The target was a polyketide cyclase / dehydrase and lipid transport protein from Reichenbachiella, possibly a single domain of it.

Target sequence: MKNIETEILIDAPVEVVWRVLMNFEAYRHWNPFLTVEGEAILGNKLDVIINMDGRKNFFKPKVVAYEEGRRFEWTGKLLLKGLFAGNHYFKLHPVTEFQTQFVHGENFTGILQGAIMKKVRDKTIKGFETMNEAMKTYTEEQVI

Starting nanobody, numbered sequentially along the chain: EVQLVESGGGLVQAGGSLRLSCVASGIFLQPIESAWYRQPPGNERDWVATIFMGFDLDADSVKGRFTVSRDNAKNTLYLQMNSLEPEDTATYYCWDNIDDIWGQGTLVTVSS

The predicted pose of the binder on its target:
């Protein structure tokens, strides 16, 4: 199993962080990494654009986990017949009433995962960290 | 509705080159992943090359001879095939991961 995981501490209650994460329409105001359209309902497909290095990459992942205030995940097949698959996840852990650990990660599976991971790992980490920082800034402005 | 159309196939002598094109029609989208596959006569469809988020990877069977690229302005995926061998004879298909769609294929025949 190959994994990329980043995290950031957000000075906001978990319910506020969750509300920001799940308000896809507002992403255009703060999220430099993702555009998301659709409803976060188990089994639904979403329209997702990943913005990295001035490139917009579109895919339609399926929601595979939704746990209010805790966990949101999607999965997309990136190559036919299980050659490569990506599972993108967000997890929230309250640290205090006013502070949340935001976890942002991706699991890669399939027989080609290693080769692709060599080429994309650093870029993916940078993209995740860019989103995490933007989310922290935007969310903390909401609680003043 | 997205459709993929391959072109550029044909008959070529061993050692020659061809460039295949795959144009996506419909919504102007850049898929996170696009790939070329090929189906040799009487065989299963095999992976050839992939472009993922601007990074390219090719199968060992075409090692260093084929290059995948994408022109985002034209919504076109390319496969540059060099040093062609008779074993490269196949119908070549493009694929994207948006709707798990295949094109109709373009035939490449490499003669001795």
């Amino acid at each position: 199993m190959k994994n990329i995981e980043t995290e950031i501490l957000i000075d906001a209650p978990v319910e506020v962080v969750w509300r920001v994460l799940m308000n896809f329409e507002a992403y255009r105001h703060w999220n430099p990494f993702l555009t998301v359209e659709g409803e976060a309902i188990l089994g639904n497909k979403l329209d997702v654009i990943i913005n990295m290095d001035g490139r917009k990459n579109f895919f339609k992942p399926k929601v595979v986990a939704y746990e209010e205030g805790r966990r949101f995940e999607w999965t997309g097949k990136l190559l036919l017949k299980g050659l490569f698959a990506g599972n993108h996840y967000f997890k929230l852990h309250p640290v205090t009433e006013f502070q949340t650990q935001f976890v942002h990660g991706e699991n890669f599976t399939g027989i080609l995962q290693g080769a692709i991971m060599k080429k994309v790992r650093d870029k993916t980490i940078k993209g995740f960290e860019t989103m995490n920082e933007a989310m922290k800034t935007y969310t903390e402005e909401q609680v003043i | 509705e997205v459709q993929l159309v391959e072109s550029g196939g044909g008959l070529v002598q061993a050692g020659g080159s061809l460039r295949l094109s795959c144009v996506a029609s419909g919504i102007f989208l850049q898929p996170i992943e696009s790939a070329w596959y090929r189906q040799p006569p009487g065989n299963e469809r095999d992976w050839v090359a992939t472009i993922f988020m601007g990074f390219d990877l090719d199968a060992d069977s075409v090692k260093g001879r084929f290059t995948v690229s994408r022109d985002n302005a034209k919504n076109t995926l390319y496969l540059q095939m060099n040093s062609l061998e008779p074993e490269d004879t196949a119908t070549y298909y493009c694929w994207d991961n948006i709707d798990d769609i295949w094109g109709q294929g373009t035939l490449v025949t490499v003669s001795s």

Every structure and binding outcome here was computed, and nothing was measured.

Trial 1, p.Asn97Leu + p.Asp100Asn, scored below the starting design, which remained the incumbent. Both residues sat in CDR3, with Asn97 grazing target Phe58, Phe59, Lys77 and Leu78, and Asp100 grazing target Leu80. The variant had no reliable pose, a loss that such faint contacts did not explain.

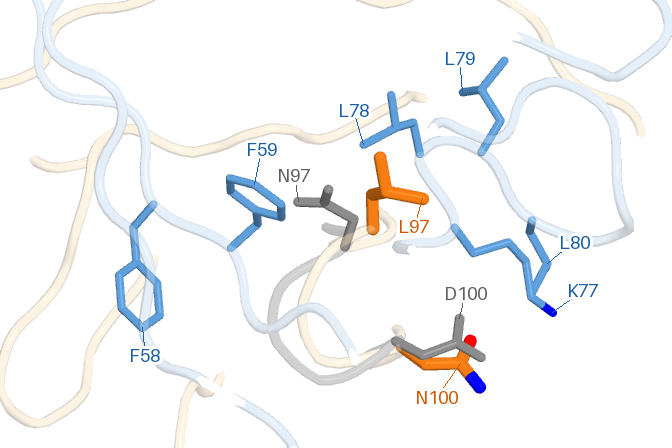
p.Asn97Leu + p.Asp100Asn overlaid on the earlier pose near target Phe58, Leu78 and Leu80, with old side chains gray, new ones orange and target residues blue. Throughout, dashed lines are the polar contacts of just the one model drawn; only those that persist from model to model count as bonds in the text.

In trial 2, p.Ile98Val + p.Asp100Leu was predicted to be very harmful. Ile98 in CDR3 had rested against target Phe58 and Lys60, but the variant could not be placed with confidence. Valine's shorter reach may have cost packing, although the repeated removal of Asp100 was equally suspect.

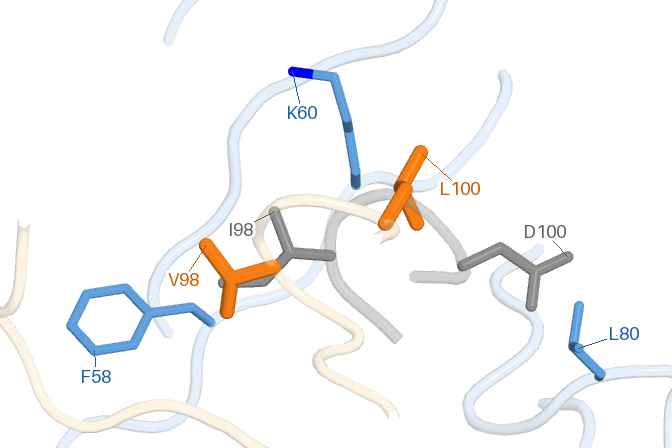
p.Ile98Val + p.Asp100Leu beside target Phe58, Lys60 and Leu80.

Trial 3 made p.Gly54Phe + p.Leu57His in CDR2, and the modelled interaction was about as strong as before. Gly54 had only brushed target Arg55, whereas the new ring lay against target Met52, Val120 and Lys123. His57 gave up leucine's contacts with target Ala115 and Ile116, and binder Asp56 lost its backbone hydrogen bond to target Lys119. Gains and losses plausibly cancelled, and neither change was kept.

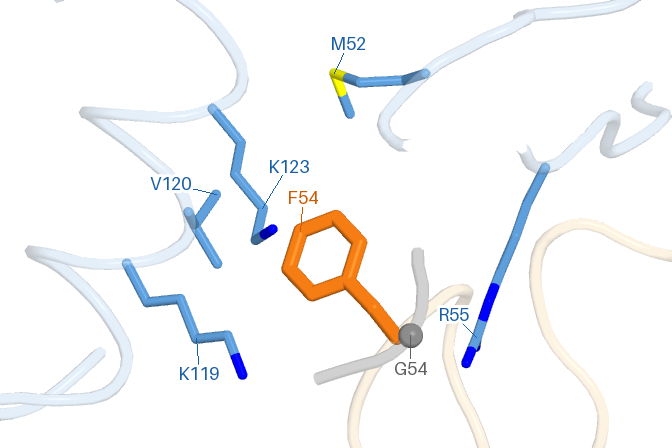
p.Gly54Phe with target Met52, Arg55, Val120 and Lys123.

With p.Leu29Arg + p.Glu33Ala + p.Ile98Thr in trial 4, the modelled interaction got stronger, and this variant became the incumbent. In CDR1, Arg29 lay against target Phe58 as leucine had. Ala33 gave up glutamate's packing on target Leu78 and Leu79 and its hydrogen bond to the Leu79 backbone, but it also removed a charge from a greasy patch. Thr98 kept isoleucine's partners and added a hydrogen bond to the target Phe58 backbone. Elsewhere, the binder's Pro31 backbone hydrogen-bonded to target Asn57, and framework Tyr37 to the target Leu80 backbone. No single change could be credited.

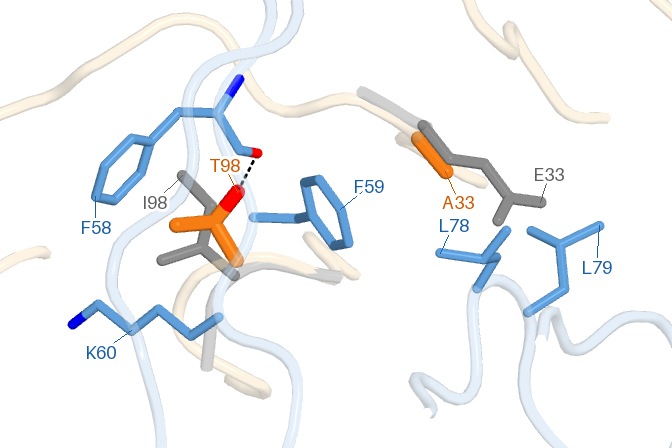
p.Ile98Thr + p.Glu33Ala near target Phe58, Lys60, Leu78 and Leu79.

Trial 5, p.Met53Val + p.Phe55Leu + p.Leu57Met, was predicted to bind more weakly and was dropped. Val53 lost methionine's contact with target Met52. On the target helix, Leu55 held Lys119 but not Val120, and Met57 traded Leu112 and Ala115 for Ile116. Binder Asp56 also lost its hydrogen bond. The smaller side chains at 53 and 55 probably left CDR2 covering less nonpolar surface.

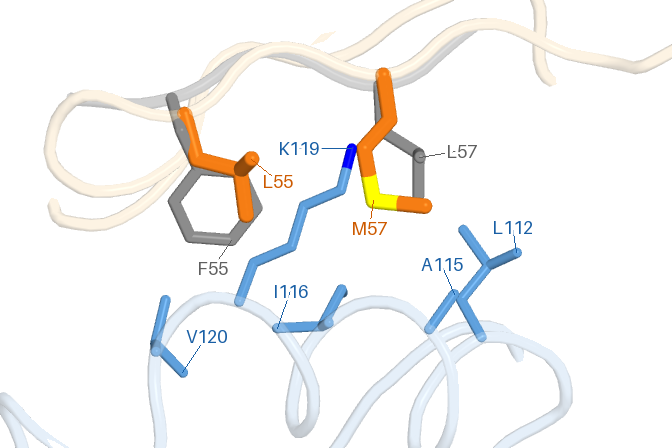
p.Phe55Leu + p.Leu57Met beside target Leu112, Ala115, Ile116, Lys119 and Val120.

The CDR1 changes of trial 6, p.Ile32Arg + p.Ala33Val, scored far below the incumbent. No credible pose emerged. Ile32 had packed against target Asn57 and Phe59 while pairing its backbone with Phe58, and a long, charged arginine probably suited that site poorly. Branched valine might also have crowded target Leu78 and Leu79.

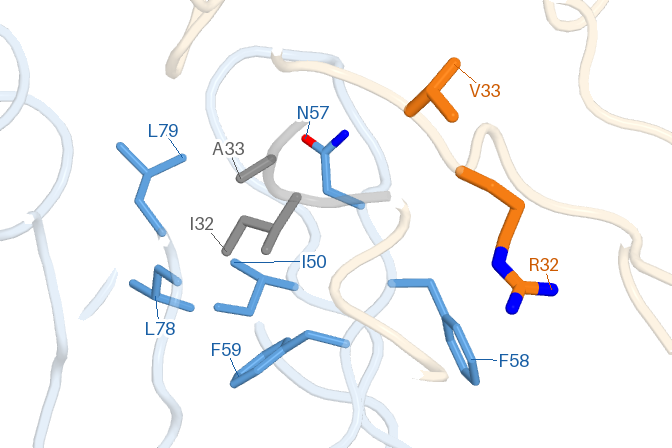
p.Ile32Arg + p.Ala33Val overlaid on the earlier pose near target Asn57, Phe58, Phe59 and Leu79.

For trial 7, p.Ala35Asp + p.Phe52Trp + p.Asp56Arg, the modelled interaction got much weaker. Phe52 in CDR2 had nestled among target Leu78, Phe84, Ile116 and Val120, where tryptophan may have been too bulky. The other changes put a negative charge near target Leu79 and a positive one near target Lys119. Any of these could have explained the failure to find a dependable pose.

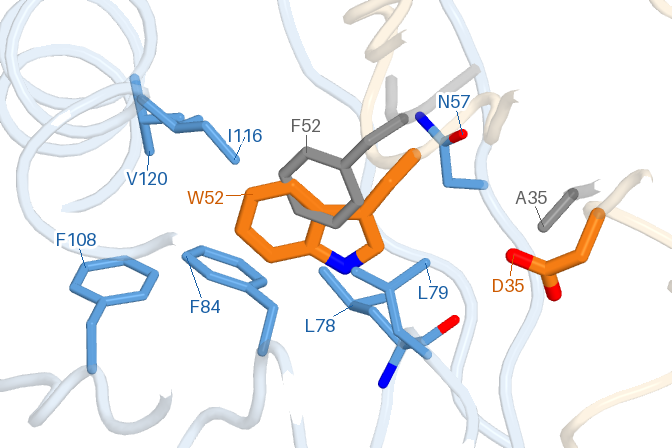
p.Phe52Trp + p.Ala35Asp with target Leu78, Leu79, Phe84, Ile116 and Val120.

Trial 8, p.Arg29Lys + p.Leu57Ile, was predicted to be harmless but did not displace the incumbent. Lys29 still leaned on target Phe58, and Ile57 shifted along the target helix from Leu112 and Ala115 to Ile116 and Lys119. Both swaps preserved the side chain's character, which probably explained the tolerance.

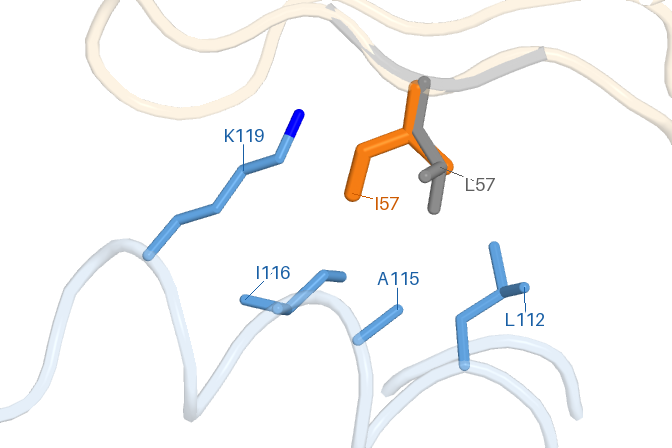
p.Leu57Ile beside target Leu112, Ala115, Ile116 and Lys119.

In trial 9, p.Arg29Leu + p.Phe52Tyr + p.Asn97His was predicted to bind more weakly. Tyr52 kept phenylalanine's partners and added target Phe59, while His97 packed on target Leu78 and hydrogen-bonded to the Phe58 backbone. CDR1 loosened, however: Leu29 had no lasting contact, and binder Gln30 and Pro31 lost their backbone hydrogen bonds to target Phe58 and Asn57, respectively. That loosening, or a hydroxyl in the nonpolar pocket, may have outweighed the gains.

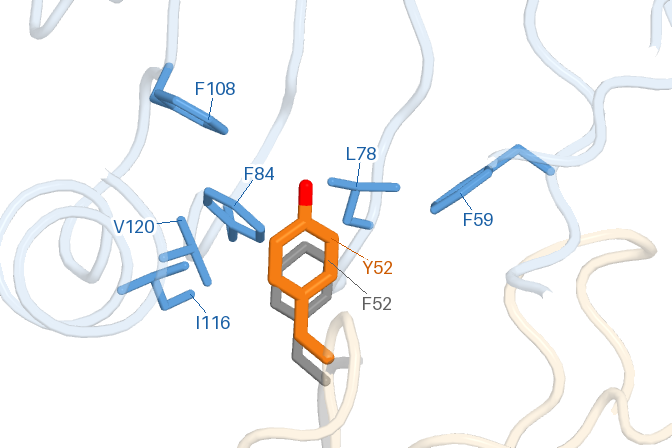
p.Phe52Tyr among target Phe59, Leu78, Phe84, Ile116 and Val120.

Trial 10 combined p.Ile32Gln + p.Trp95Thr + p.Thr98Tyr and scored far below the incumbent. Trp95 in CDR3 had covered target Leu78, Leu79 and Leu80, a span beyond threonine's reach. Gln32 brought polarity beside target Phe59, and Tyr98 replaced a small hydrogen-bonding residue with a large ring beside target Phe58. With no trustworthy pose, their effects could not be separated.

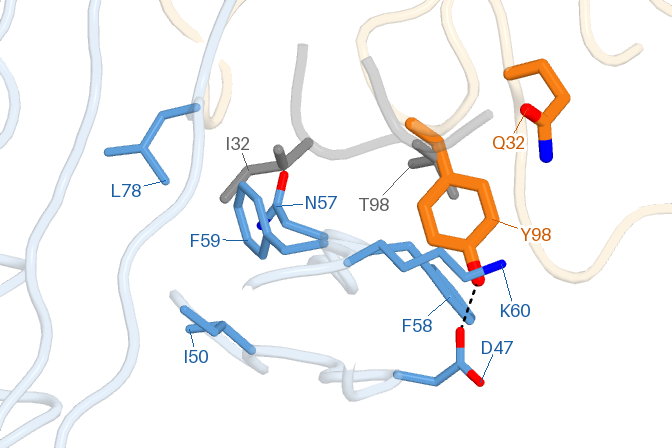
p.Thr98Tyr + p.Ile32Gln near target Asn57, Phe58, Phe59 and Lys60.

The changes in trial 11, p.Ala33Leu + p.Asp56Glu + p.Asp100Pro, were predicted to be very harmful. The pose again became uncertain. Ala33 and Asp100 had only skimmed the target's Leu78 to Leu80 stretch, and Asp56 had bonded to target Lys119 through its backbone, so the contacts explained little. Proline may have distorted CDR3, or leucine may have fitted poorly at 33, although the similarly sized glutamate had been accommodated there.

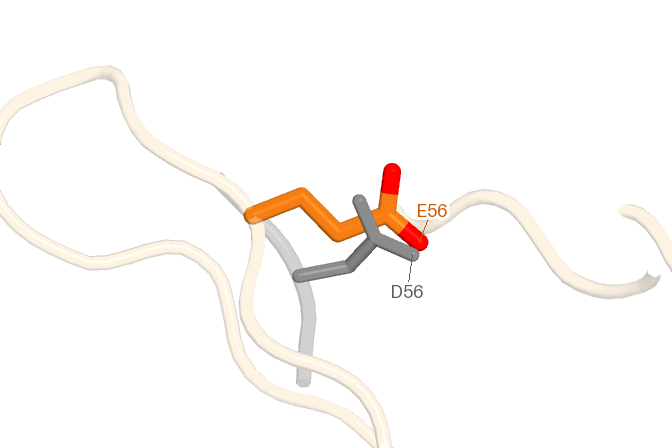
p.Asp56Glu, with no target residue close enough to be drawn.

Trial 12, p.Phe55Tyr + p.Thr98Leu, was predicted to bind more tightly, and both changes were carried into a new incumbent. Tyr55 kept target Lys119 and Val120 and also reached Lys123; a ring with a polar tip plausibly suited lysines, with their greasy stems and charged ends. Leu98 gave up threonine's hydrogen bond but added target Phe59 to its contacts with Phe58 and Lys60. Broader packing apparently outweighed that loss, along with the loss of binder Pro31's hydrogen bond and binder Asp99's salt bridge to target Lys60.

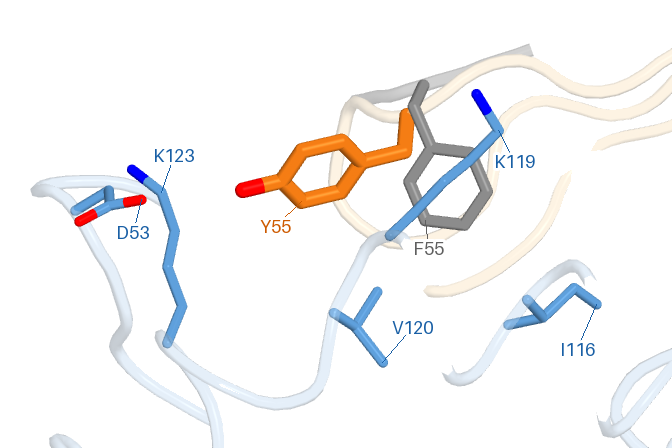
p.Phe55Tyr beside target Lys119, Val120 and Lys123.

With p.Ile32Val + p.Met53Phe + p.Tyr55Phe in trial 13, the modelled interaction got weaker. Val32 and Phe55 kept their predecessors' partners, Phe53 added target Ile50 to Met52 and Asn57, and binder Gln30 gained a hydrogen bond to target Asn57. The contacts therefore did not account for the decline, though a looser fit at 32 or the missing hydroxyl at 55 might have contributed.

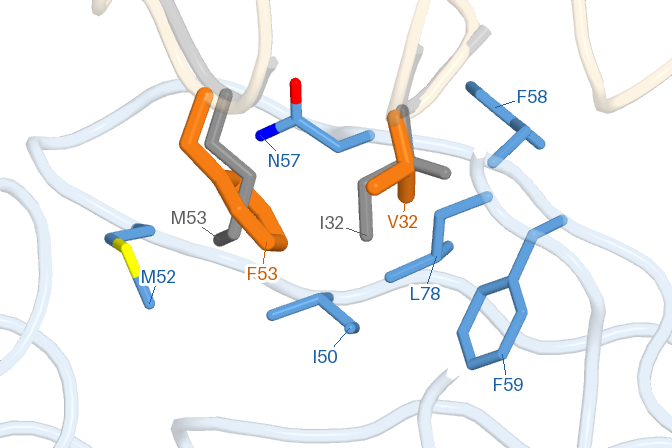
p.Ile32Val + p.Met53Phe near target Ile50, Met52, Asn57 and Phe59.

Trial 14, p.Arg29Lys + p.Tyr55Phe + p.Asp56Pro, scored below the incumbent. Lys29 stayed on target Phe58, but Phe55 lost target Lys123, Pro56 lost the backbone hydrogen bond to target Lys119, and binder Leu57 slipped off target Leu112. Since lysine at 29 had been tolerated in trial 8, the CDR2 changes were the likelier cause, perhaps through proline reshaping the loop.

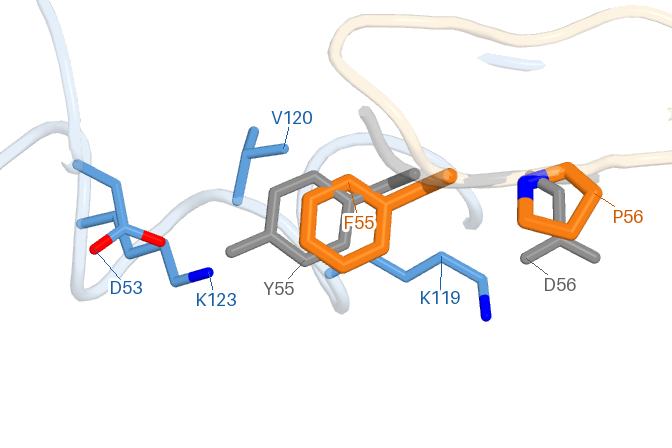
p.Tyr55Phe + p.Asp56Pro with target Lys119, Val120 and Lys123.

Trial 15, p.Pro31Lys + p.Phe52Leu + p.Leu57Thr, was predicted to bind far more weakly. No convincing pose was found. Pro31 had only grazed target Phe58 but may have stiffened CDR1. Leucine probably underfilled the pocket that binder Phe52 had occupied, and threonine offered less nonpolar surface to target Leu112, Ala115 and Ile116.

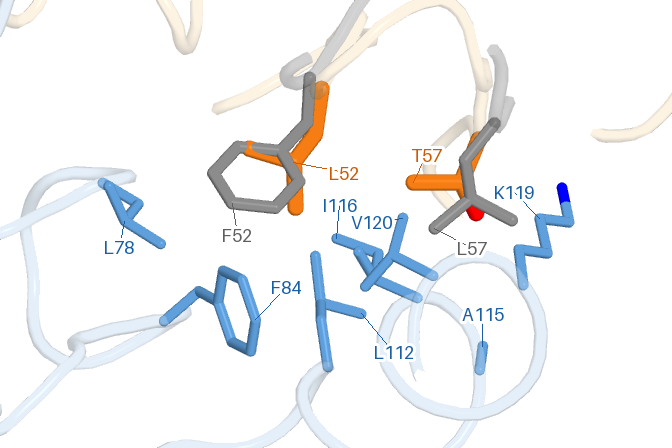
p.Phe52Leu + p.Leu57Thr among target Leu78, Phe84, Leu112, Ile116 and Val120.

The best design came from trial 12 and carried p.Leu29Arg + p.Glu33Ala + p.Phe55Tyr + p.Ile98Leu. It scored far above the start, with moderate confidence in its predicted interface.

Final sequence: EVQLVESGGGLVQAGGSLRLSCVASGIFRQPIASAWYRQPPGNERDWVATIFMGYDLDADSVKGRFTVSRDNAKNTLYLQMNSLEPEDTATYYCWDNLDDIWGQGTLVTVSS

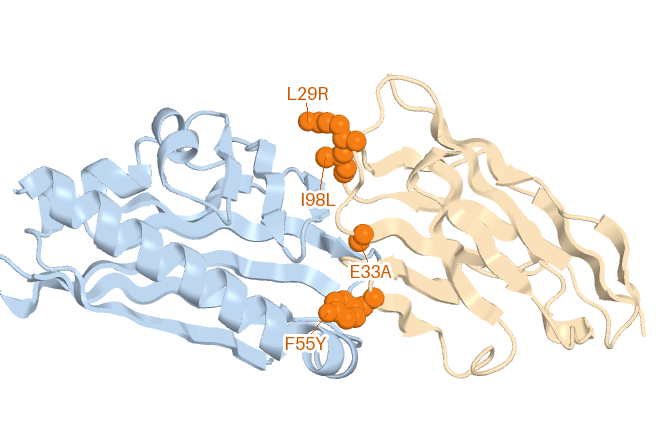
The whole final complex, with the target pale blue, the binder pale orange and side chains that differ from the start as orange spheres.

The predictions favored a largely nonpolar grip on three parts of the target, though every preference was inferred from combined changes. Along the target strand from Asn57 to Lys60, they favored backbone pairing through binder Gln30 and Ile32, isoleucine's side chain at 32, leucine at 98, and arginine or lysine at 29. Over target Leu78 to Leu80, the best design used Trp95 and framework Tyr37 and Trp102, with a small alanine at 33. On the target helix and its neighboring pocket, the predictions favored phenylalanine at binder position 52, tyrosine at 55 against the lysines, and aspartate at 56. Leucine or isoleucine served at 57, while binder Met53 covered target Met52.

The predictions argued against polar or charged residues at 32, other ring sizes or an aliphatic residue at 52, and shrinking Trp95. Every variant that replaced binder Asp56 or Asp100 also scored lower, even though Asp100 hardly met the target. Extra contacts alone did not ensure tighter predicted binding.